Minibinder variants against a DUF402 domain-containing protein

The target is a DUF402 domain-containing protein from Actinomycetes.

Target sequence: MLHRTGQWCPGRRVGEVVAYDVRILPEYQVVGRPTIDRSYLLLDQGIQLTRPVVFEGAVEGWWYVDLVEVEHTEAGLVVHDLYVDFLVPPGADRHFILDLDELGDALRDGKITPAQCATVLTTTQRFVDRHLRGSEEGSVDPPLQFPPASIAPLEALPCFLEPSGT

Starting binder sequence: KSRRYGRYLLKRMKKVLEVLVEEAERDPEIDLVVRAIDRDGSVVYEVRMEQGQLRRKLEGVKEWMEEMLSRRFTLQVQGVPRRRR

Predicted starting complex, target first:
């Protein structure tokens, strides 16, 4: 996996989910806290979830969710940001959709096609409906789990990176 | 490499701060205190965002973070009771 920070990251695939580990640069590491962030790429949904180690205090345990496009290359998978993100507090009783204005600007500026924009909007609505609108008033769908249950087998795996110390 | 990683973190910290301000706007009895903490645990920047000034103060914090991009810091955000005069 090529992380947007330019780091090639080792990982594992289980079904349609890829987990991979990103090393936190030493200058941002805090004593007593984890030194890697694990991301979960849901290939069939076009999204990526991370629970960033740098989220502290009021946002401890929050999830950052990216809408992404995955490029398959000979070197591995490459993740491309598709503008829209979510912040999801633990328990997922609320969520925040971010950067819809940036998506609109990208379409206006010709950085994405109308077809790509339509896909991003569809993915956004589908993700909210599937994972973020559990027992909300007026919902006819059964509650869905967040984080998605499909990441659980990958959460338990040992770190994919070699031990840091250098 | 380090610059690219720093911008990655900065973007996420800005988004978090925006969301916390949005939530604080719904509670007229709460101010926000934003602190930037370096690796040694020292507070290197602190601002109180009082109700009625949250959006203006938010822009000031974002500007400070851009100026200090090469610096190593984390943000701590705390809701506190509204200051009485």
């Amino acid at each position: 996996m090529l992380h947007r920070t330019g780091q090639w990251c080792p990982g594992r695939r289980v079904g349609e989910v890829v987990a991979y580990d990103v090393r936190i640069l030493p200058e941002y590491q805090v004593v007593g806290r984890p030194t890697i962030d694990r991301s979960y790429l849901l290939l069939d949904q076009g999204i990526q979830l991370t629970r960033p180690v740098v989220f502290e205090g009021a946002v401890e345990g929050w999830w950052y969710v990216d809408l992404v496009e995955v490029e398959h290359t000979e070197a591995g998978l490459v993740v491309h940001d598709l503008y829209v993100d979510f912040l999801v507090p633990p328990g997922a009783d609320r969520h925040f959709i971010l950067d819809l204005d940036e998506l609109g600007d990208a379409l206006r500026d010709g950085k994405i096609t109308p077809a790509q924009c339509a896909t991003v909007l569809t993915t956004t609505q589908r993700f909210v409906d599937r994972h973020l609108r559990g027992s909300e008033e007026g919902s006819v769908d059964p509650p869905l789990q967040f984080p998605p249950a499909s990441i659980a087998p990958l959460e338990a795996l040992p770190c994919f990176l070699e031990p840091s110390g250098t | 490499k380090s610059r690219r990683y720093g911008r990655y973190l900065l973007k996420r910290m800005k988004k978090v701060l925006e969301v916390l301000v949005e939530e604080a706007e719904r509670d007229p009895e709460i101010d926000l205190v934003v602190r930037a903490i370096d690796r040694d645990g020292s507070v290197v920047y602190e601002v109180r965002m009082e109700q009625g000034q949250l959006r203006r103060k938010l822009e000031g914090v974002k500007e400070w973070m851009e100026e200090m991009l090469s610096r190593r810091f984390t943000l701590q955000v705390q809701g506190v009771p509204r200051r009485r005069r």

All structures and binding effects here are model predictions, so experiments might show something different.

What does L9G+R72K do to the starting binder, the first parent? Its Leu9, in the first helix, rests against target Tyr28 and Val54, and its loop residue Arg72 lies against target Glu27. The pair is predicted to be damaging, and the variant cannot be placed reliably on the target. Glycine removes a hydrophobic side chain and tends to loosen helices, making it the likelier cause, though the two effects are not separated.

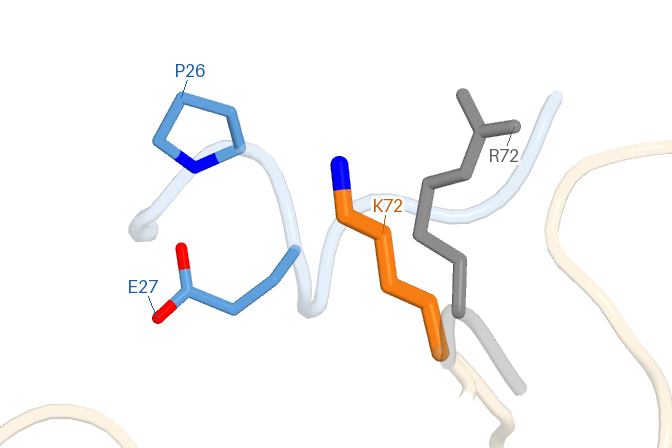
R72K near target Pro26 and Glu27, with the old side chain gray, the new one orange and target residues blue. In every panel, a dashed line is a polar contact in that particular model; only those that persist from model to model count as bonds in the text.

Does reversing the charge at the binder's tip with K1E matter? Lys1 only grazes target Leu25. The mutation is predicted to be tolerated, and the parent is kept. Glu1 is just as peripheral, which probably explains the indifference, although a salt bridge appears elsewhere between binder Lys11 and target Glu102.

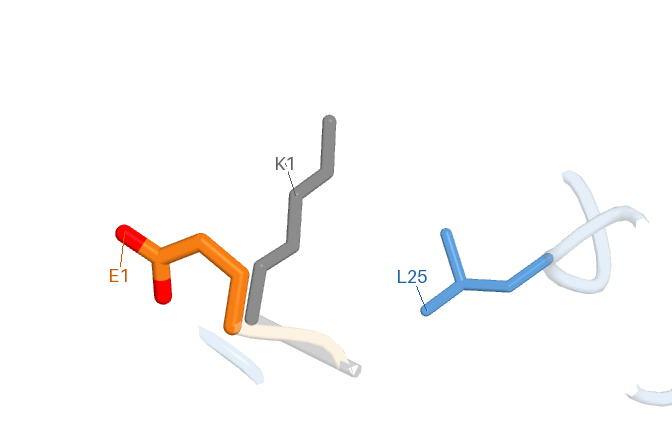
K1E beside target Leu25.

How does the first helix take V16I? Binder Val16 sits among target Phe55, Val59 and Leu87. The variant comes out level with the parent and is set aside. Ile16 meets target Tyr64 in place of Val59, binder Met13 and Leu75 reach target Phe55, and binder Lys15 loses its hold on Tyr64. These gains and losses may simply cancel.

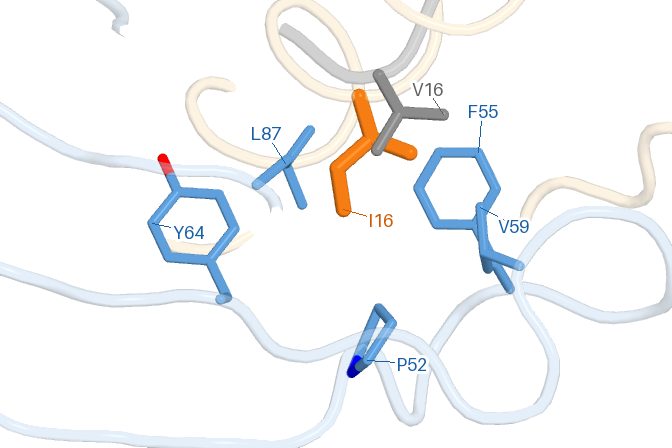
V16I among target Pro52, Phe55, Val59, Tyr64 and Leu87.

What happens with L9M, where the binder's leucine touches target Tyr28 and Val54? The modelled interaction is essentially unchanged, so leucine stays. Methionine reaches the same partners, suggesting that either hydrophobic side chain can fill this space.

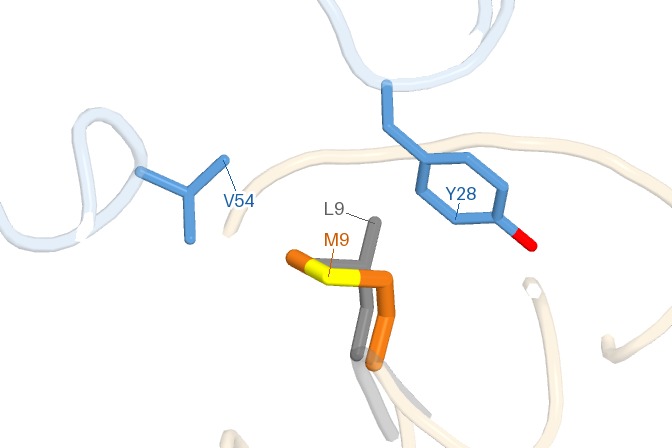
L9M with target Tyr28 and Val54.

Does R4Q alter the picture? Binder Arg4, early in the first helix, hydrogen bonds to the backbone of the target's own Arg4 and leans on target Thr5. There is neither a predicted gain nor a loss, and the parent stands. Glutamine preserves both contacts, so they do not appear to require a positive charge.

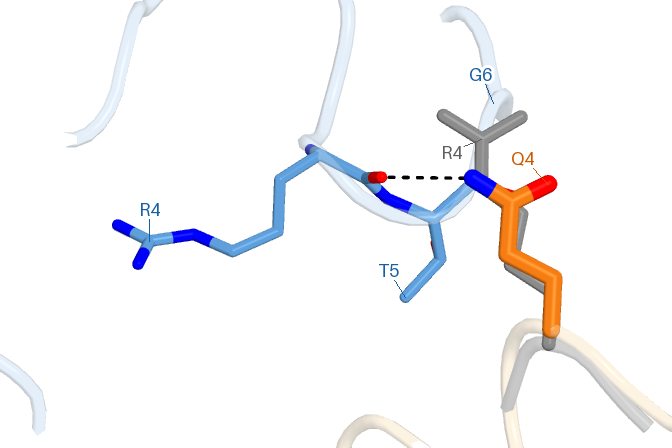
R4Q next to target Arg4, Thr5 and Gly6.

What comes of E22V, at a position in the binder's first helix with no lasting target contact? It performs like the parent in silico and is not retained. Val22 also stays out of the interface, which may be why its chemistry matters little. Elsewhere, binder Met13 gains contact with target Phe55, while binder Lys15 loses its hydrogen bond to target Tyr64.

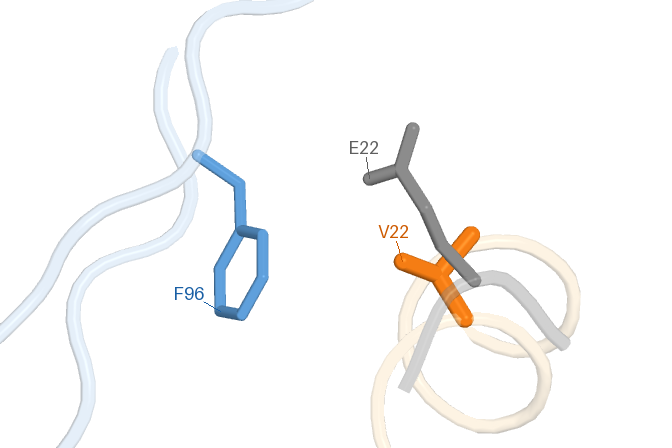
E22V and target Phe96.

How does Y5M fare? Binder Tyr5, in the first helix, nestles among target Thr5, Ile24, Leu25 and Tyr28. The modelled interaction gets stronger, and this variant becomes the parent. Met5 keeps all those partners, while binder Tyr8 gains a hydrogen bond to target Asp37 and binder Arg12 settles against target Pro52 and Phe55. A long, flexible side chain may fit this largely hydrophobic pocket better than a rigid ring, letting the helix seat differently.

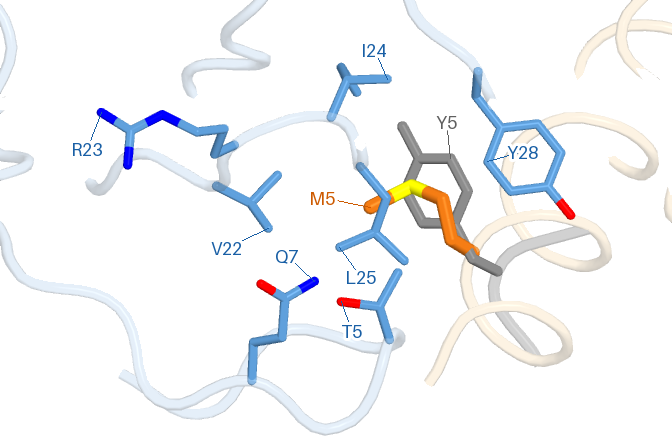
Y5M surrounded by target residues including Thr5, Ile24, Leu25 and Tyr28.

What is the effect of D38A, in a binder loop where the aspartate has no stable partner on the target? It is predicted to be tolerated, and the parent is unchanged. Alanine makes no steady contact either, so the interface probably has little use for the charge.

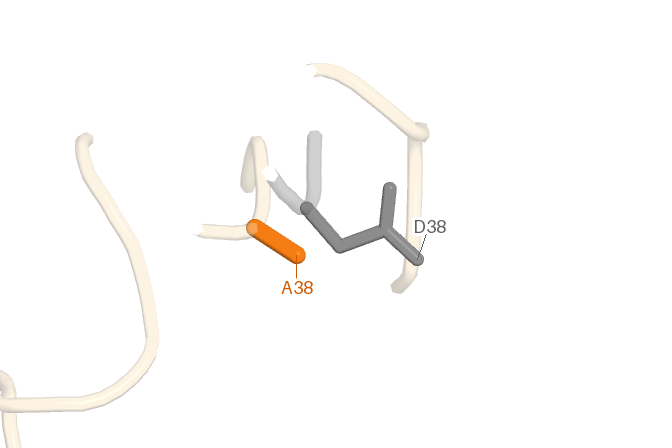
D38A, with no target residue close enough to draw.

Does L9M behave differently with binder Met5 one helical turn away? Leu9 still lies against target Tyr28 and Val54. Once again the variant matches the parent in silico, and leucine remains. Met9 now also reaches target Ile24, but the added contact brings no evident benefit.

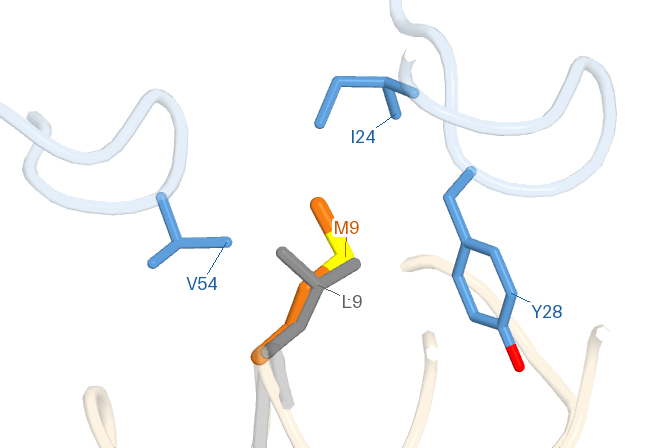
L9M with target Ile24, Tyr28 and Val54.

What follows from K15E+R72K? Binder Lys15, midway along the first helix, forms salt bridges with target Asp85 and Asp99 and lies along Tyr64 and Leu98. Binder Arg72 touches target Glu27 and Tyr28 and hydrogen bonds to the latter's backbone. The predicted loss is large, and the variant is dropped. No dependable bound arrangement emerges. Placing a negative charge beside two aspartates is the most plausible cause, although a contribution from R72K cannot be excluded.

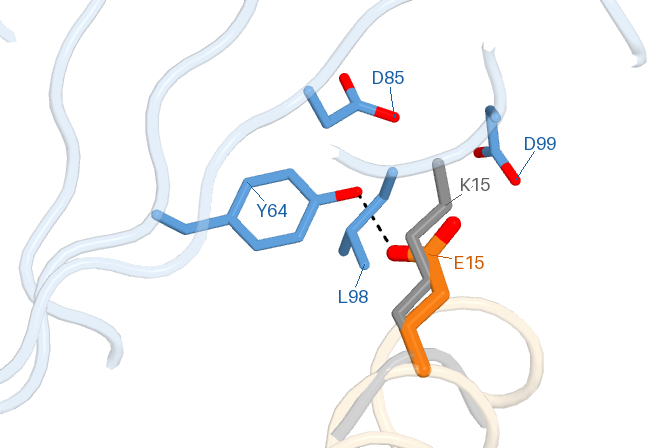
K15E near target Tyr64, Asp85, Leu98 and Asp99.

How does the pocket formed by target Thr5, Ile24, Leu25 and Tyr28, which holds binder Met5, respond to M5T? The modelled interaction gets much weaker, so methionine stays. The binder's position on the target becomes uncertain. Threonine is short, polar and branched near the backbone, so it probably leaves the pocket underfilled and suits the helix poorly.

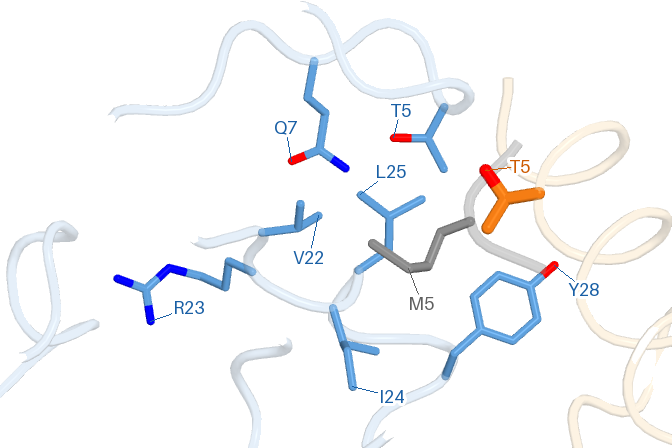
M5T amid target residues including Thr5, Ile24, Leu25 and Tyr28.

What about M5W+Y8R? Binder Met5 occupies that same pocket, and binder Tyr8 rests on target His3, Arg4 and Thr5 while hydrogen bonding to Asp37. The variant underperforms in silico by a wide margin and is discarded. Trp5 keeps most of the pocket contacts but misses target Ile24. Arg8 forms a salt bridge with target Asp81, yet gives up His3, Thr5 and Asp37 and sits near the like charge of target Arg4. A poorly fitting ring, charge repulsion or both could be responsible.

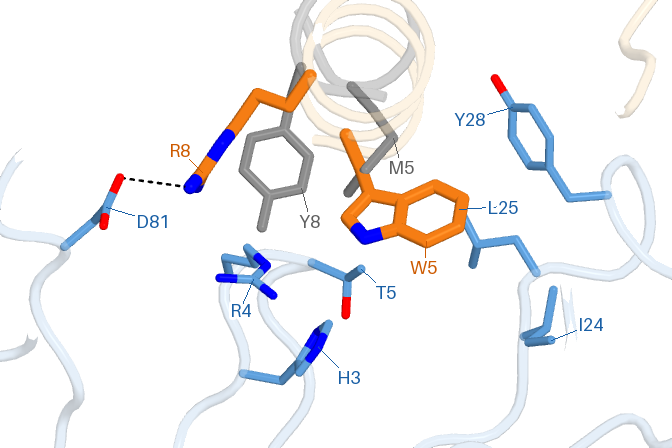
M5W+Y8R, with the old binder laid onto the new pose, near target residues including Arg4, Ile24, Tyr28 and Asp81.

What does R72G do to the binder loop? Arg72 contacts target Glu27 and Tyr28, including a hydrogen bond to the Tyr28 backbone. The mutation is predicted to be advantageous and joins Y5M in the parent. Gly72 hardly meets those residues, but binder Leu69 now lies against target Tyr28, and binder Met13 and Leu20 reach target Phe55 and Ala58, respectively. Some contacts go, including the hydrogen bond from binder Tyr8 to target Asp37. Glycine's small size or backbone freedom may let nearby hydrophobic residues settle more closely.

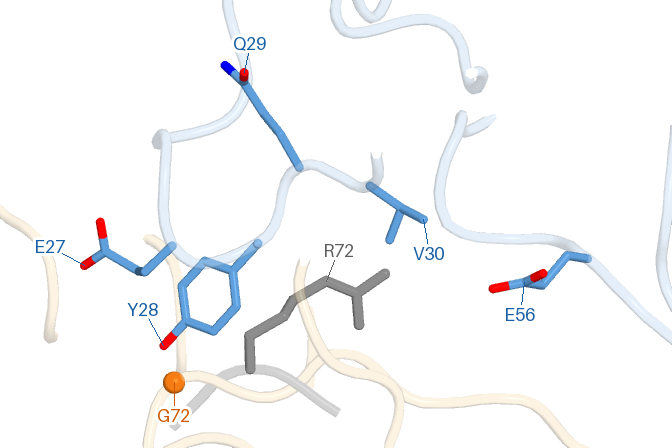
R72G with target Glu27, Tyr28, Gln29, Val30 and Glu56.

Does F73L, next along the loop, make a difference? Binder Phe73 only brushes target Tyr28. Predicted binding holds steady, and the parent is kept. Leu73 makes the same glancing contact, so the ring seems to add little, and a renewed contact between binder Arg12 and target Phe55 does not shift the outcome.

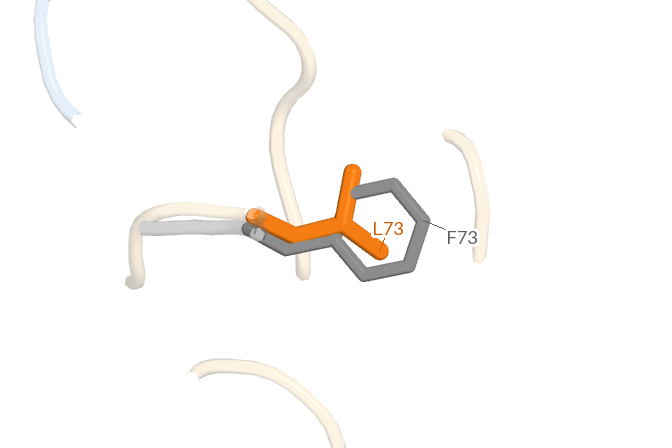
F73L, with no target residue near enough to show.

How does shortening a side chain with Q76N play out? Binder Gln76, on the third strand, lies against target Glu56 and Gly57. The mutation is predicted to be tolerated but is not carried forward. Asn76 retains only Glu56, which suggests that this position's contact with Gly57 is dispensable.

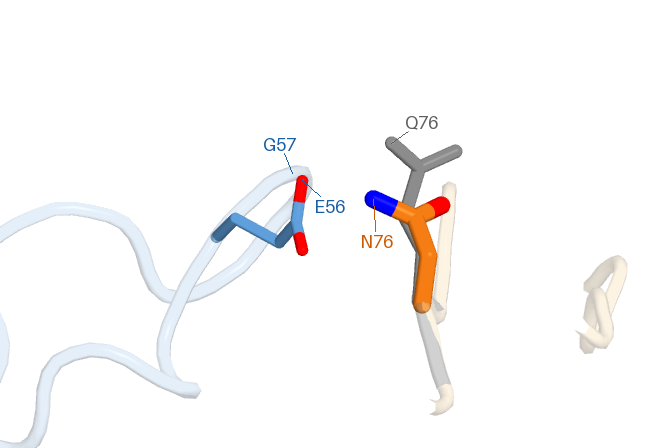
Q76N beside target Glu56 and Gly57.

What results from D38V+Q78M? Binder Asp38, in its loop, now skims target Val30, while binder Gln78, on the third strand, touches target Gly57 and hydrogen bonds to the Ala58 backbone. The variant outperforms the parent in silico and replaces it. Val38 still only skims Val30, and Met78 keeps Gly57 without the hydrogen bond. Farther off, binder Tyr8 regains its bond to target Asp37, and binder Arg12 and Met13 pick up target Phe55 and Val54, respectively. The local contacts do not explain the gain, and neither mutation can be credited alone.

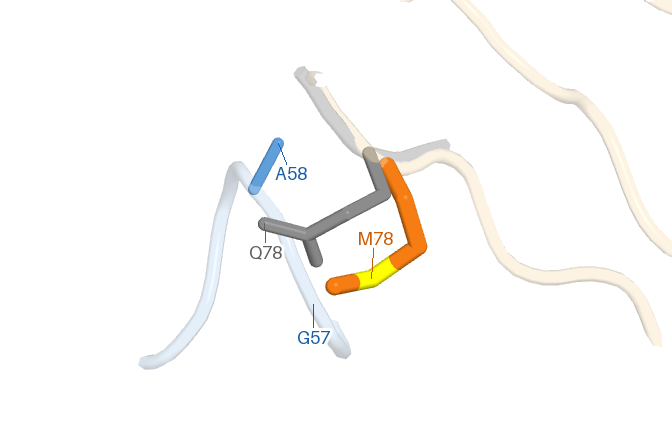
Q78M beside target Gly57 and Ala58.

How is K11F+I37F received? Binder Lys11, in the first helix, forms a salt bridge with target Asp81 despite lying near target Arg4, and binder Ile37, on the first strand, lightly touches target Val30. The pair is predicted to be severely damaging, so the parent stays. Phe11 only grazes target Tyr64 and Asp85, Phe37 finds no lasting partner, and binder Arg39 loses its hydrogen bond to target Gln29. The larger ring may disturb the strand, or an aromatic may be ill suited to the charged surface facing position 11; the two cannot be told apart here.

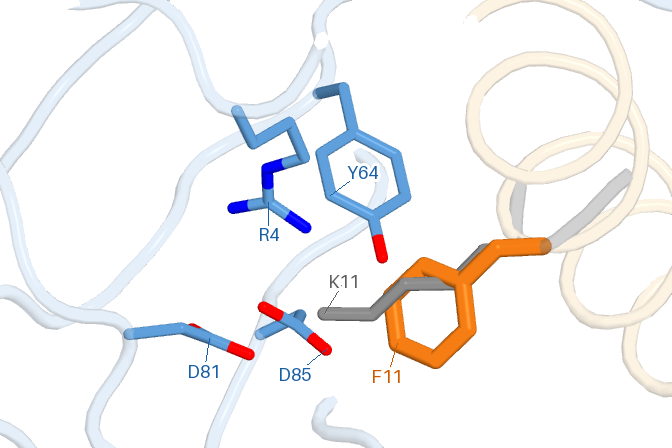
K11F among target Arg4, Tyr64, Asp81 and Asp85.

Where does S2T+K11E lead? Binder Ser2, at the start of the first helix, hydrogen bonds to target Glu27, and binder Lys11 pairs with target Asp81. The modelled interaction is about as strong as before, and the parent is retained. Thr2 keeps the hydrogen bond and adds contact with target Tyr28, while Glu11 loses the salt bridge and just brushes target Tyr64. Unless threonine compensates, that bridge seems to matter little, so its loss is unlikely to explain the K11F+I37F result by itself.

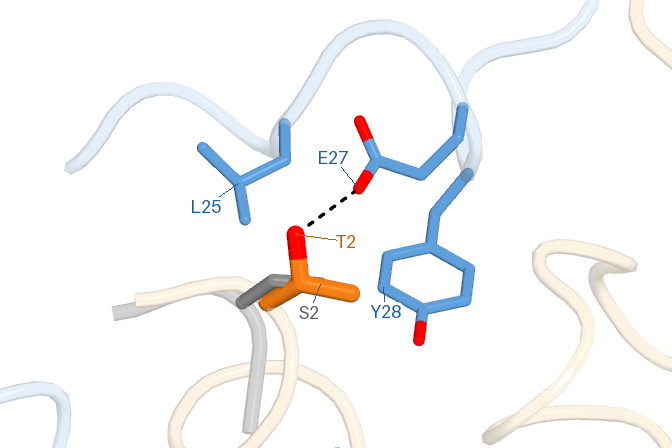
S2T near target Leu25, Glu27 and Tyr28.

The best design overall carries Y5M+D38V+R72G+Q78M. It far outperforms the starting binder in silico, and its interface is predicted with confidence.

Final binder sequence: KSRRMGRYLLKRMKKVLEVLVEEAERDPEIDLVVRAIVRDGSVVYEVRMEQGQLRRKLEGVKEWMEEMLSRGFTLQVMGVPRRRR

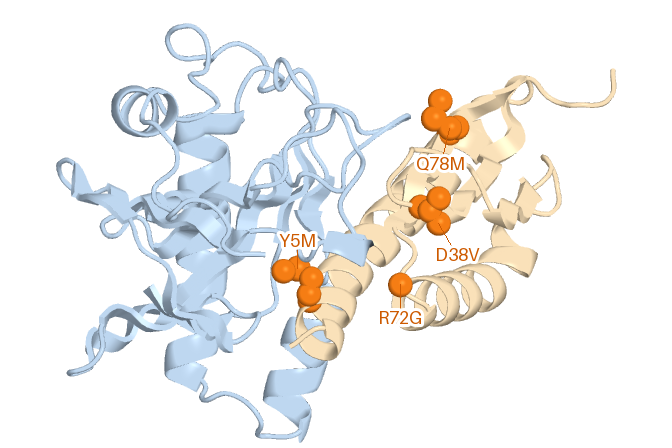
The whole final complex, with the target pale blue, the binder pale orange and the side chains that differ from the start as orange spheres.

The predictions favor a binder whose first helix carries most of the interface. At position 5, flexible methionine suits the pocket around target Ile24, Leu25 and Tyr28 better than tyrosine and far better than threonine. Position 9 takes leucine or methionine against target Tyr28 and Val54, and position 16 takes valine or isoleucine against target Phe55 and Leu87. Binder Tyr8 supplies a ring and a hydrogen bond to target Asp37, and binder Lys15 offers a positive charge to target Asp85 and Asp99. Binder Arg12 and Glu23 form salt bridges with target Asp66 and Arg94, and binder Met13, Val19 and Leu20 extend the hydrophobic face, though none of these five is varied here.

Beyond the helix, the predictions favor glycine at binder position 72 and the combination of Val38 with Met78. They argue against a short polar residue at position 5. With less certainty, since each comes with a second mutation, they also argue against glycine at 9, an acid at 15, tryptophan at 5 with arginine at 8, and phenylalanines at 11 and 37 together.